Design review of an antibody Fv against a bacterial DinB family protein

A phenylalanine on one of the target's helices is the landmark of this site. It offers an aromatic surface among polar and charged neighbors: a loop bearing an asparagine and lysines, and a strand bearing a glutamate with a proline just beyond. The target is a bacterial DinB family protein, possibly a single domain of it. All structures and binding effects here were computed, and would need experiments to confirm them.

Target sequence: MNTIEYFRGAMKESHKTLGAAVKDLTEAQLQFRPLGAGNSIAFIFWHYLRTEDIMIHFFLQNKKPVWNAEGWDRKFGMDPKSQGTGMTAEQAAAIRIKDLGEFLKYAEKVFQASEAFLENLPEGSLDEVKEYPVIGKRSVRQVIGGMVLQHGAGHLGEIWYVKGLQGLKGSPI

Starting Fv: VH: QVQLKQSGPGLVQPSQSLSITCTVSGFSLTKIGVHWVRQSPGKGLEWLGVIWVDGDTDYNTPFTSRLSINKDNSKSQVFFKMNSLQSNDTAIYYCARNSRLTNFFIRYWGQGTLVTVSA VL: DILLTQSPVILSVSPGERVSFSCRASQSEFGIIHWYQQRTNGSPRLLIKYDSTLVDGIPSRFSGSGSGTDFTLSINSVESEDIADYYCQQNIDGVSTFGAGTKLELK

Structure prediction before any mutation:
């Protein structure tokens, strides 16, 4: 199994697992904040999606993120550019998912676009080093593996943990 | 030592065609695309189009019917042609290139070609 | 179709003063702004990339900022060599857009 084949499988599995983790949550469960100050699942899930959307579509391809290209920012009345890094606790708490069904449609669009990108990605391109906004010089391998897959896995773990704090089933072990 | 060198100044009659050759050195046209930008006194900088490494082109919408960009990779040359010039096409025309590390901005510029379209 | 509107058209200041150049996008959209300087008879020179990152070799008196639709280039102490036209630019989806420019003059 080469690295691109691994990335393709890992991305699909990550998307499936994340979707399953959030799909049945109520608005109250999405907005719950550990100790009244920690990050809600709504914030973590939005941040996950915005990060993948920006990294895969804007940084690697110079395309508008799905968020902007399909008008999801305007539909949800949310910031067109932010993805959560550097937010204060008050700013993070203001990130809310009021209609999970519609938000999951955005998520599915991001997932489908990211998976399509990986299906068409030549293996020889993984070692190309480019300069990106904010994150500086990175190989394509580092962006996909580090900034999307590894970063996403951390956030999935956070989602499971916050579910557990509410008495919901967490990690499926 | 990235350089983009353009053909000299031109005087063009109305309704005629403009042709500019951009000869590049310090990089390969098989590795990076070349953009064209013009500058007029009243409008500032105006992006005209790009030719990509595979030969595909993108043109700014007002110019799609009269602009043609081609290249010869082996000669390190990009050929800019614009038809049906009018007096408001009087401008300095630049070929330009992005940084090797990114597609987000133009890093290197040719010296410019002053094109005057007589009234 | 995205338009970049720069204001004002002309800035007149004394040496040592702080100046700011405005660039506004016509739509609330995702995008990153870059800034160029062009002196008389010169080719454009990149000053600021990615909204706020100073390009290597550009004096530290230049800075960039902004979010949403509103972006700013600043010079914290204008010098005579800064007399030039200044342009904002966006490149996305293979399409590049420039603003019409702001001319900086010294009084």
């Amino acid at each position: 199994m080469n690295t691109i084949e691994y990335f393709r499988g890992a991305m699909k599995e990550s998307h499936k697992t994340l979707g399953a983790a959030v799909k049945d949550l109520t608005e109250a469960q999405l907005q719950f904040r550990p100790l009244g100050a920690g990050n809600s699942i709504a914030f973590i899930f939005w941040h996950y999606l915005r990060t993948e959307d920006i990294m895969i579509h804007f940084f690697l391809q110079n395309k508008k993120p799905v968020w902007n290209a399909e008008g999801w920012d305007r539909k949800f009345g949310m910031d067109p550019k932010s993805q959560g890094t550097g937010m204060t606790a008050e700013q993070a708490a203001a990130i809310r998912i009021k209609d999970l069904g519609e938000f999951l449609k955005y998520a599915e669009k991001v997932f489908q676009a990211s998976e399509a990108f990986l299906e068409n990605l030549p293996e020889g391109s993984l070692d190309e080093v480019k300069e990106y906004p904010v994150i500086g010089k990175r190989s394509v391998r580092q962006v996909i593996g580090g900034m999307v897959l590894q970063h996403g896995a951390g956030h999935l773990g956070e989602i499971w943990y916050v579910k557990g704090l509410q008495g919901l089933k967490g990690s499926p072990i | 030592q990235v350089q983009l060198k353009q053909s000299g100044p031109g005087l063009v009659q109305p309704s005629q065609s403009l042709s500019i050759t951009c000869t590049v050195s310090g990089f390969s046209l098989t590795k990076i695309g070349v953009h064209w930008v013009r500058q007029s006194p009243g409008k500032g900088l105006e992006w005209l189009g790009v030719i990509w490494v595979d030969g595909d082109t993108d043109y700014n919408t007002p110019f799609t019917s009269r602009l043609s960009i081609n290249k010869d990779n082996s000669k390190s040359q990009v050929f800019f042609k614009m038809n049906s010039l009018q007096s408001n096409d009087t401008a300095i025309y630049y070929c330009a290139r992005n940084s090797r590390l990114t597609n987000f901005f133009i890093r290197y510029w040719g010296q410019g070609t002053l094109v005057t379209v007589s009234a | 179709d995205i338009l970049l509107t720069q204001s004002p058209v002309i800035l007149s200041v004394s040496p040592g003063e702080r100046v700011s150049f405005s660039c506004r996008a016509s739509q609330s959209e995702f995008g990153i702004i870059h800034w160029y300087q062009q002196r008389t008879n010169g080719s454009p020179r990149l000053l600021i990339k990615y909204d706020s990152t100073l390009v290597d070799g550009i004096p530290s008196r230049f800075s960039g900022s902004g979010s949403g639709t509103d972006f700013t280039l600043s010079i914290n102490s204008v010098e005579s060599e800064d007399i030039a036209d200044y342009y904002c630019q966006q490149n996305i989806d293979g399409v590049s857009t420039f603003g019409a420019g702001t001319k900086l003059e010294l009084k």

Binder residues are marked HC (heavy chain) or LC (light chain), and unmarked residues belong to the target. Numbering is sequential along each chain, not an antibody scheme.

In the starting model, HC F104 and LC F30, I32 and I92 gathered around target F58. HC L101 and LC K49 and Y50 held E131, while LC E29 and D51 formed salt bridges with K64 and K81. This Fv served as the current lead at the outset.

1. LC G31P + LC Y50Q + LC N91G was predicted to bind worse and was dropped. LC G31 had hydrogen-bonded to K81 through its backbone, LC Y50 in CDR-L2 had lain against E131, Y132 and P133, and LC N91 had hydrogen-bonded to N62. The variant could not be placed reliably. Proline restricts the backbone and the other changes remove a ring and an amide, so any of them could have been responsible.

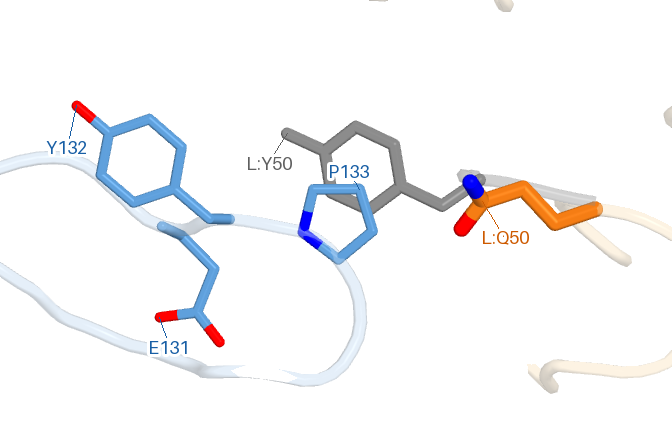
LC Y50Q beside target E131, Y132 and P133, with the old side chain in gray, the new one in orange and target residues in blue. Here and below, any dashes link polar atoms that lie close in one sampled model; the discussion ignores those that don't recur across predictions.

2. HC N103W + HC F104Y gave a predicted loss and was not kept. In CDR-H3, HC N103 had only grazed N62, while HC F104 had rested against F58, N62 and P133. Both replacements add bulk and may have crowded the loop, but there was no dependable model to check this.

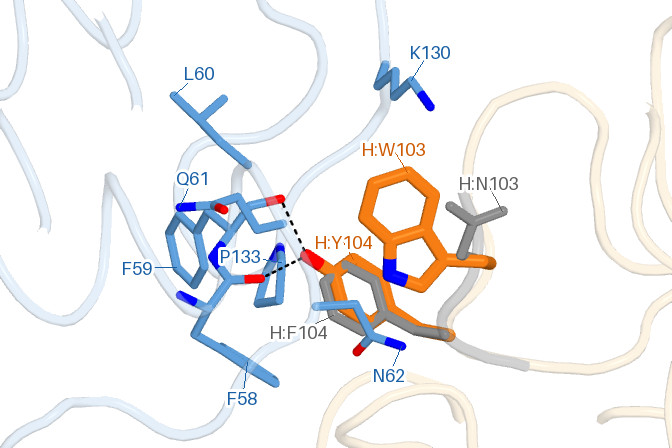
HC F104Y + HC N103W near target F58, F59, N62 and P133.

3. HC D56G was expected to enhance affinity and became the current lead. Neither residue at this CDR-H2 position kept up any contact with the target, so contacts do not explain the gain. Glycine removes a negative charge and frees the backbone, and either might have acted indirectly.

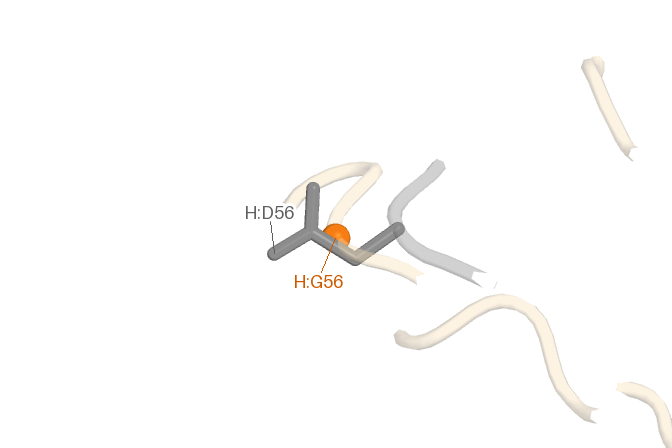
HC D56G, with no target residue close enough to be drawn.

4. LC I92L left predicted binding about the same, and isoleucine stayed. In CDR-L3, isoleucine had touched F58, K63 and K64, and leucine kept F58 and K64. A similarly sized hydrocarbon apparently served equally well against the ring and the lysine's aliphatic stem.

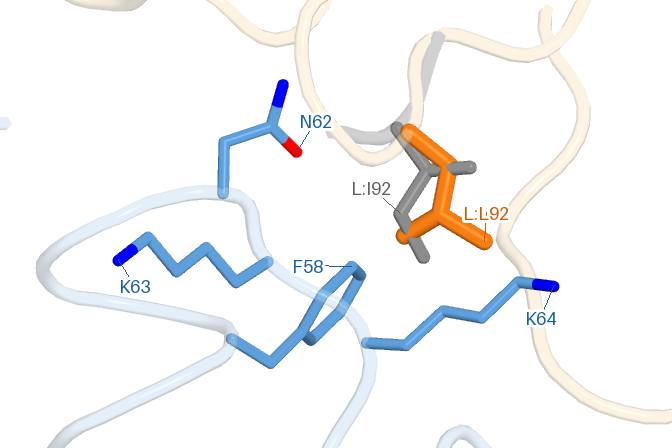
LC I92L beside target F58, K63 and K64.

5. LC F30Y + LC Y50T was predicted to destabilize the complex severely and was discarded. LC F30 in CDR-L1 had nestled among I54, F58, P65, N68 and K81, and LC Y50 had covered E131 and P133. The variant's placement was uncertain. Threonine cannot match a ring's reach or flat surface, a plausible cost, though this design could not separate the changes.

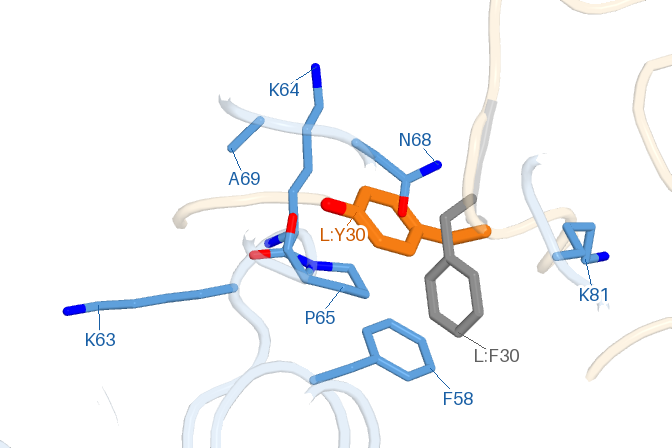
LC F30Y laid onto the earlier design's pose, near target F58, P65, N68 and K81.

6. HC L101A + HC T102R + LC G31S was expected to hurt greatly and went no further. HC L101 had made a main-chain hydrogen bond with the E131 backbone, HC T102 had brushed E131, and the LC G31 backbone had bonded to K81. These replacements could in principle keep the backbone bonds, but no trustworthy complex emerged to show what went wrong.

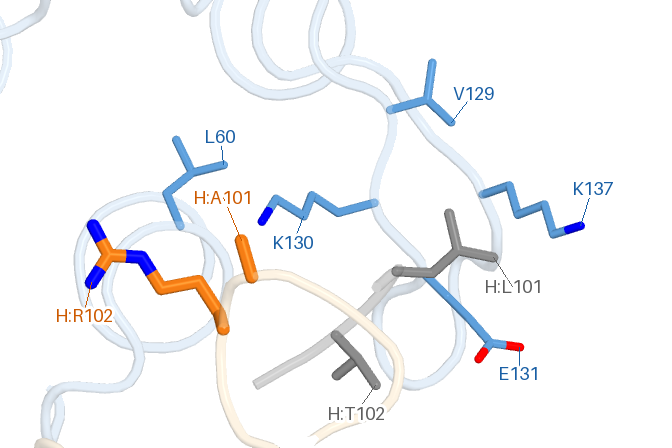
HC L101A + HC T102R laid onto the earlier design's pose, near target K130, E131 and K137.

7. HC L101K + LC I32S + LC N91R was predicted to bind far worse, so the current lead stood. The changes fell on the E131 backbone partner, an isoleucine touching F58 and P133, and an asparagine bonded to N62. The new binding mode was unresolved. Lost hydrophobic surface or added positive charge near the target's lysines could each have contributed.

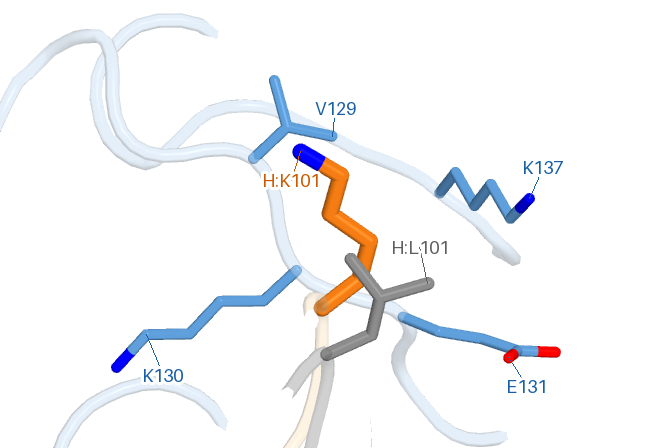
HC L101K near target V129, K130, E131 and K137.

8. HC F104R + LC F30Y was predicted to bind better, and both changes were carried forward. The arginine traded the ring's nonpolar contacts with F58 and P133 for hydrogen bonds to N62 and the backbones of F58 and F59, whose carbonyls would suit its donors. LC Y30 kept most of the phenylalanine's neighbors, though LC G31 and D51 lost their bonds to K81. Neither change could be credited alone, but tolerance of LC Y30 here cast suspicion on LC Y50T in design 5.

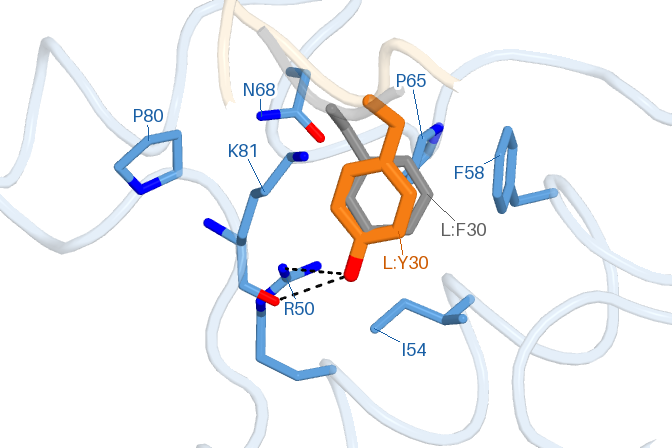
LC F30Y among target I54, F58, P65 and K81.

9. HC L101V brought a large predicted loss and was rejected. Besides its backbone bond, leucine had lain against K130, E131 and K137 in the current lead, whereas the valine variant could not be positioned with any certainty. This isolated change suggested that leucine's nonpolar reach and shape mattered. That would also fit the designs with shorter alanine or charged lysine here.

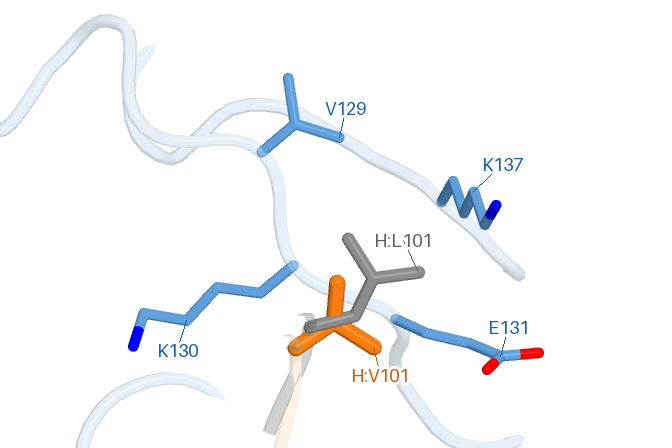
HC L101V beside target K130, E131 and K137.

10. LC T53K was expected to help and joined the current lead. Neither side chain at this CDR-L2 position engaged the target consistently. Longer-range attraction to E131 was conceivable, but no contact accounted for the result.

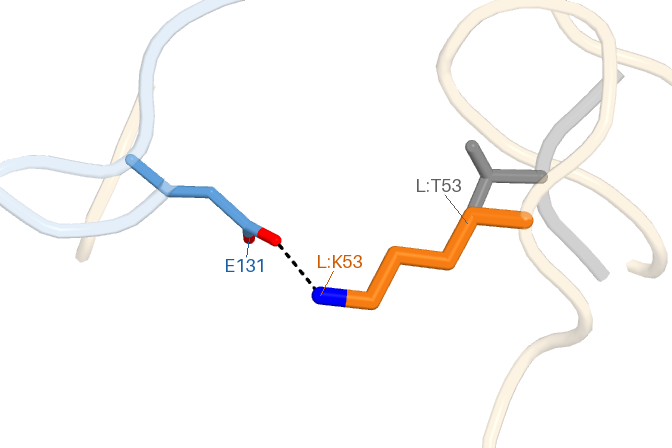
LC T53K, shown with target E131.

11. HC R104F + LC I92L made little predicted difference and was not adopted. Phenylalanine replaced the arginine's hydrogen bonds with contacts against F58, N62 and P133, while LC L92 met F58 and K64 as isoleucine had. Since LC I92L was neutral earlier, ring packing and arginine hydrogen bonding appeared roughly interchangeable. The gain in design 8 therefore need not have come from arginine.

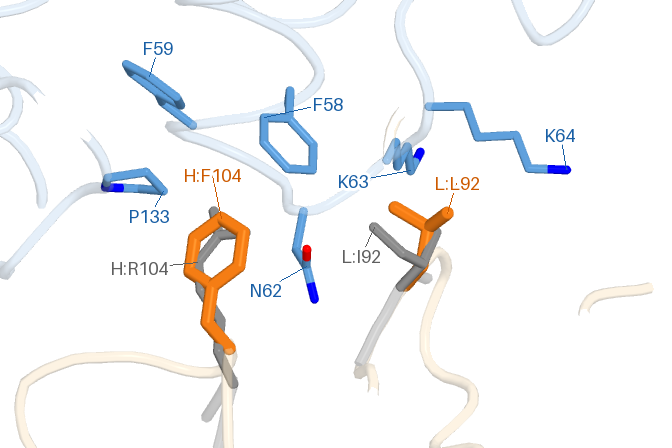
HC R104F + LC I92L near target F58, N62, K64 and P133.

12. HC R104M was expected to reduce affinity, and arginine was retained. The Fv took a different pose, with methionine touching F59 and P133 but no longer F58 or N62. This flexible side chain seemed to replace neither the arginine's hydrogen bonds nor a ring's packing against F58.

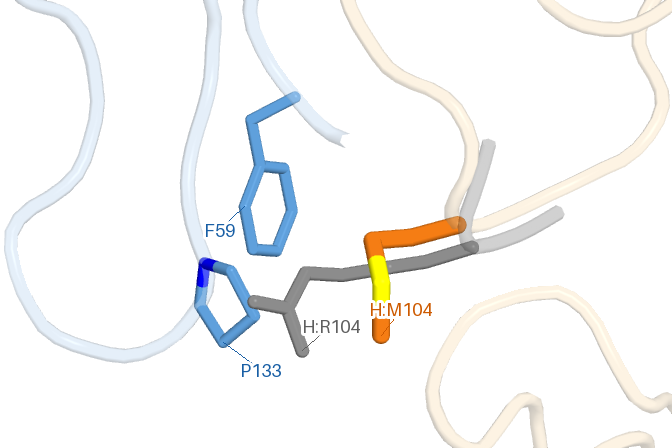
HC R104M near target F59 and P133, with the old binder laid onto the new pose.

13. HC I32V + HC N103P + HC F105Y was predicted to stabilize the complex and took over as the current lead. HC F105 had lacked a lasting target contact, but tyrosine leaned against E131 and hydrogen-bonded to it, a natural pairing of hydroxyl and carboxylate. HC P103 still only skimmed N62, though it may have stiffened CDR-H3, and position HC 32 in CDR-H1 stayed off the interface. LC E29 also reached P80. The tyrosine offered the most visible explanation but was never tested alone.

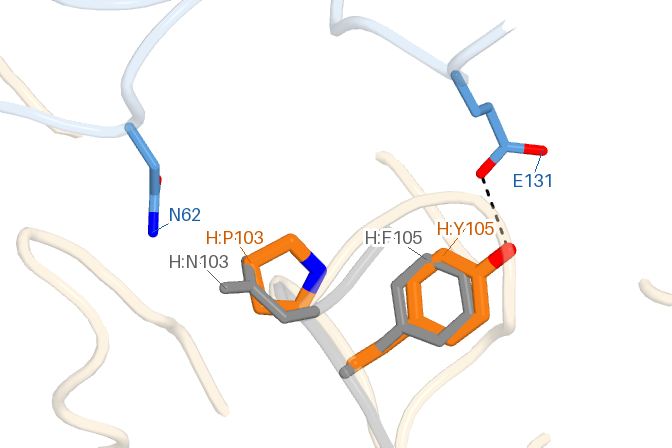
HC F105Y + HC N103P with target N62 and E131.

14. LC G31Q + LC I92Q was predicted to bind worse and was set aside. The LC 31 backbone bond to K81, present again in the current lead, survived. LC Q92 kept K64 but lost F58 and K63, suggesting that a polar amide suited the ring less than isoleucine or leucine did. LC E29 and Y30 also exchanged partners, so the cause remained uncertain.

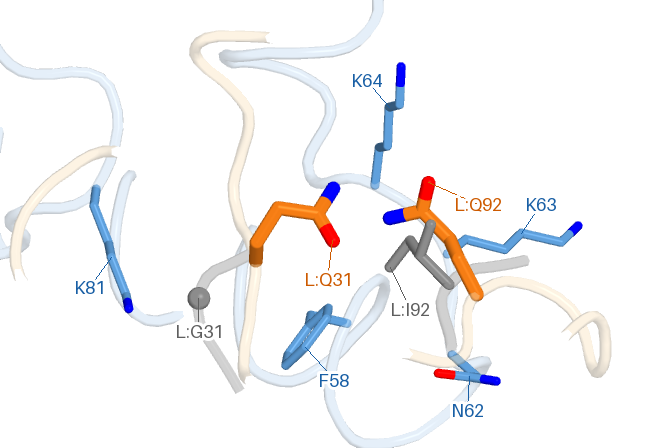
LC I92Q + LC G31Q near target F58, K63, K64 and K81.

15. HC R104K + LC G31R + LC G94E produced a large predicted loss and was abandoned. Lysine kept hydrogen bonds to N62 and the F58 backbone, but lost the F59 backbone bond and the P133 contact. LC R31 still bonded to K81 through its backbone, and LC E94 remained at the fringe of N62. These modest differences hardly explained so large an effect. Replacing the glycines may have strained the light-chain loops.

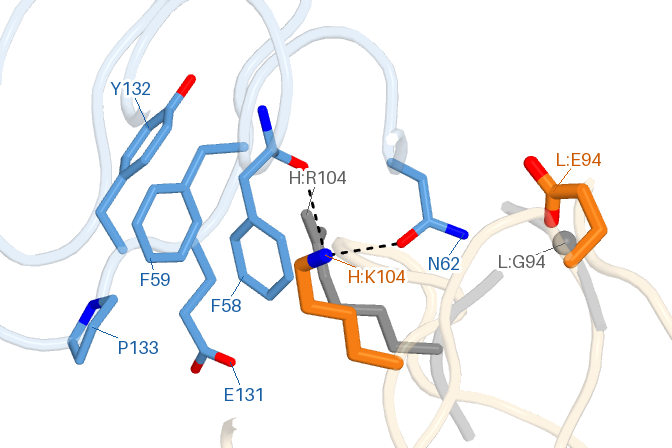
HC R104K + LC G94E near target F58, F59, N62 and P133.

16. HC T102H + LC S28Y was expected to reduce affinity sharply, leaving the current lead in place. Both small residues had made only glancing contact, HC T102 with E131 and LC S28 with P80 and K81. The variant yielded no reliable structure. Such slight contacts could not explain the loss, although there may have been too little room for rings.

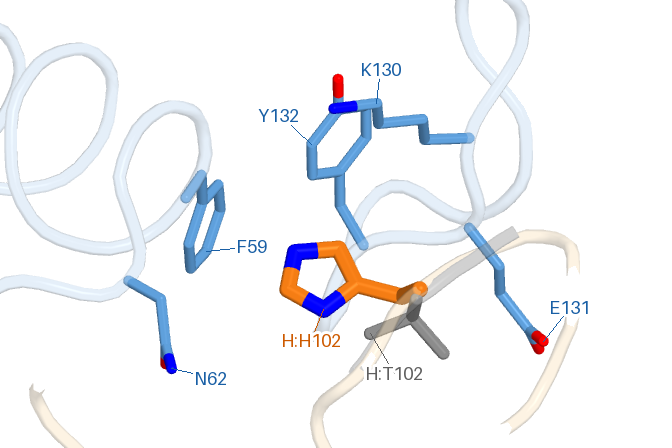
HC T102H near target N62, K130, E131 and Y132.

17. HC R104I + LC V95R gave a predicted gain, and both changes were kept. Isoleucine gave up the arginine's hydrogen bonds and settled against F58, F59 and P133, a nonpolar patch suited to it. Position LC 95 in CDR-L3 had no persistent target contact before or after. The pose shifted: HC W52 met F58 and N62, the HC G33 backbone bonded to N62, and HC L101 left K130 and K137. The gain belonged to the pair and may have reflected this rearrangement.

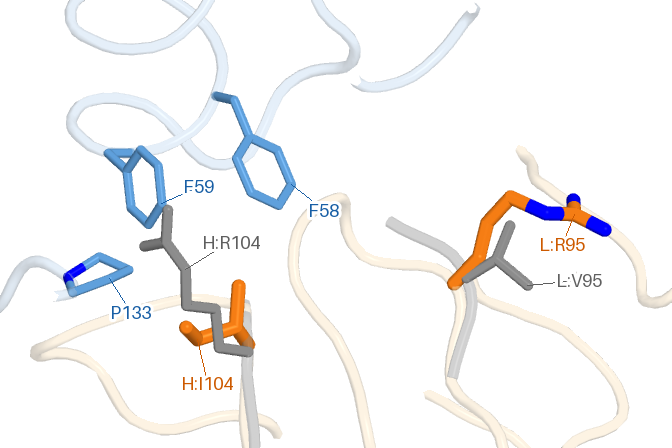
HC R104I + LC V95R near target F58, F59 and P133, with the old binder laid onto the new pose.

Design 17 was the best overall, with a confidently modelled interface and far better predicted binding than the starting Fv. It carried HC I32V + D56G + N103P + F104I + F105Y and LC F30Y + T53K + V95R.

Final Fv: VH: QVQLKQSGPGLVQPSQSLSITCTVSGFSLTKVGVHWVRQSPGKGLEWLGVIWVDGGTDYNTPFTSRLSINKDNSKSQVFFKMNSLQSNDTAIYYCARNSRLTPIYIRYWGQGTLVTVSA VL: DILLTQSPVILSVSPGERVSFSCRASQSEYGIIHWYQQRTNGSPRLLIKYDSKLVDGIPSRFSGSGSGTDFTLSINSVESEDIADYYCQQNIDGRSTFGAGTKLELK

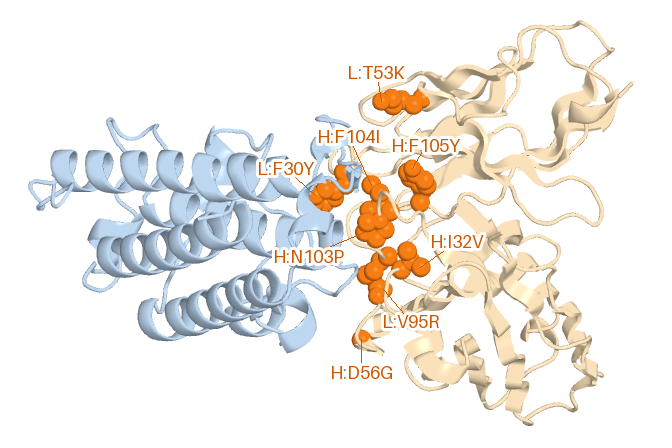
The whole final complex, with the target in pale blue, the binder in pale orange and side chains that differ from the start as orange spheres.

The predictions favored close cover of target F58, F59 and P133. In the final model, HC W52, P103 and I104 and LC I32, Y50 and I92 supplied it with rings and branched hydrocarbons. At HC 104, phenylalanine, hydrogen-bonding arginine and isoleucine all appeared in leads, while methionine was disfavored. At LC 92, isoleucine and leucine were comparable in the earlier pose.

Target E131 was the polar anchor throughout. The favored arrangement paired its backbone with HC L101 and surrounded it with HC Y105, LC Y50 and positively charged LC K49. N62 was met by hydrogen bonds from HC N98 and the backbones of HC G33 and V53. The target's lysines drew acidic partners, finally HC D58 for K64 and LC D1 and D93 for K81, with LC Y30 lying against K81 and S82.

The clearest change to avoid, by these predictions, was shortening HC L101 to valine. Combinations that replaced LC Y50, G31 or N91, or enlarged HC T102, were also predicted to bind worse, though none isolated the cause. The predictions favored preserving that core, while leaving room for gains at positions without direct contact, such as HC 56 and LC 53.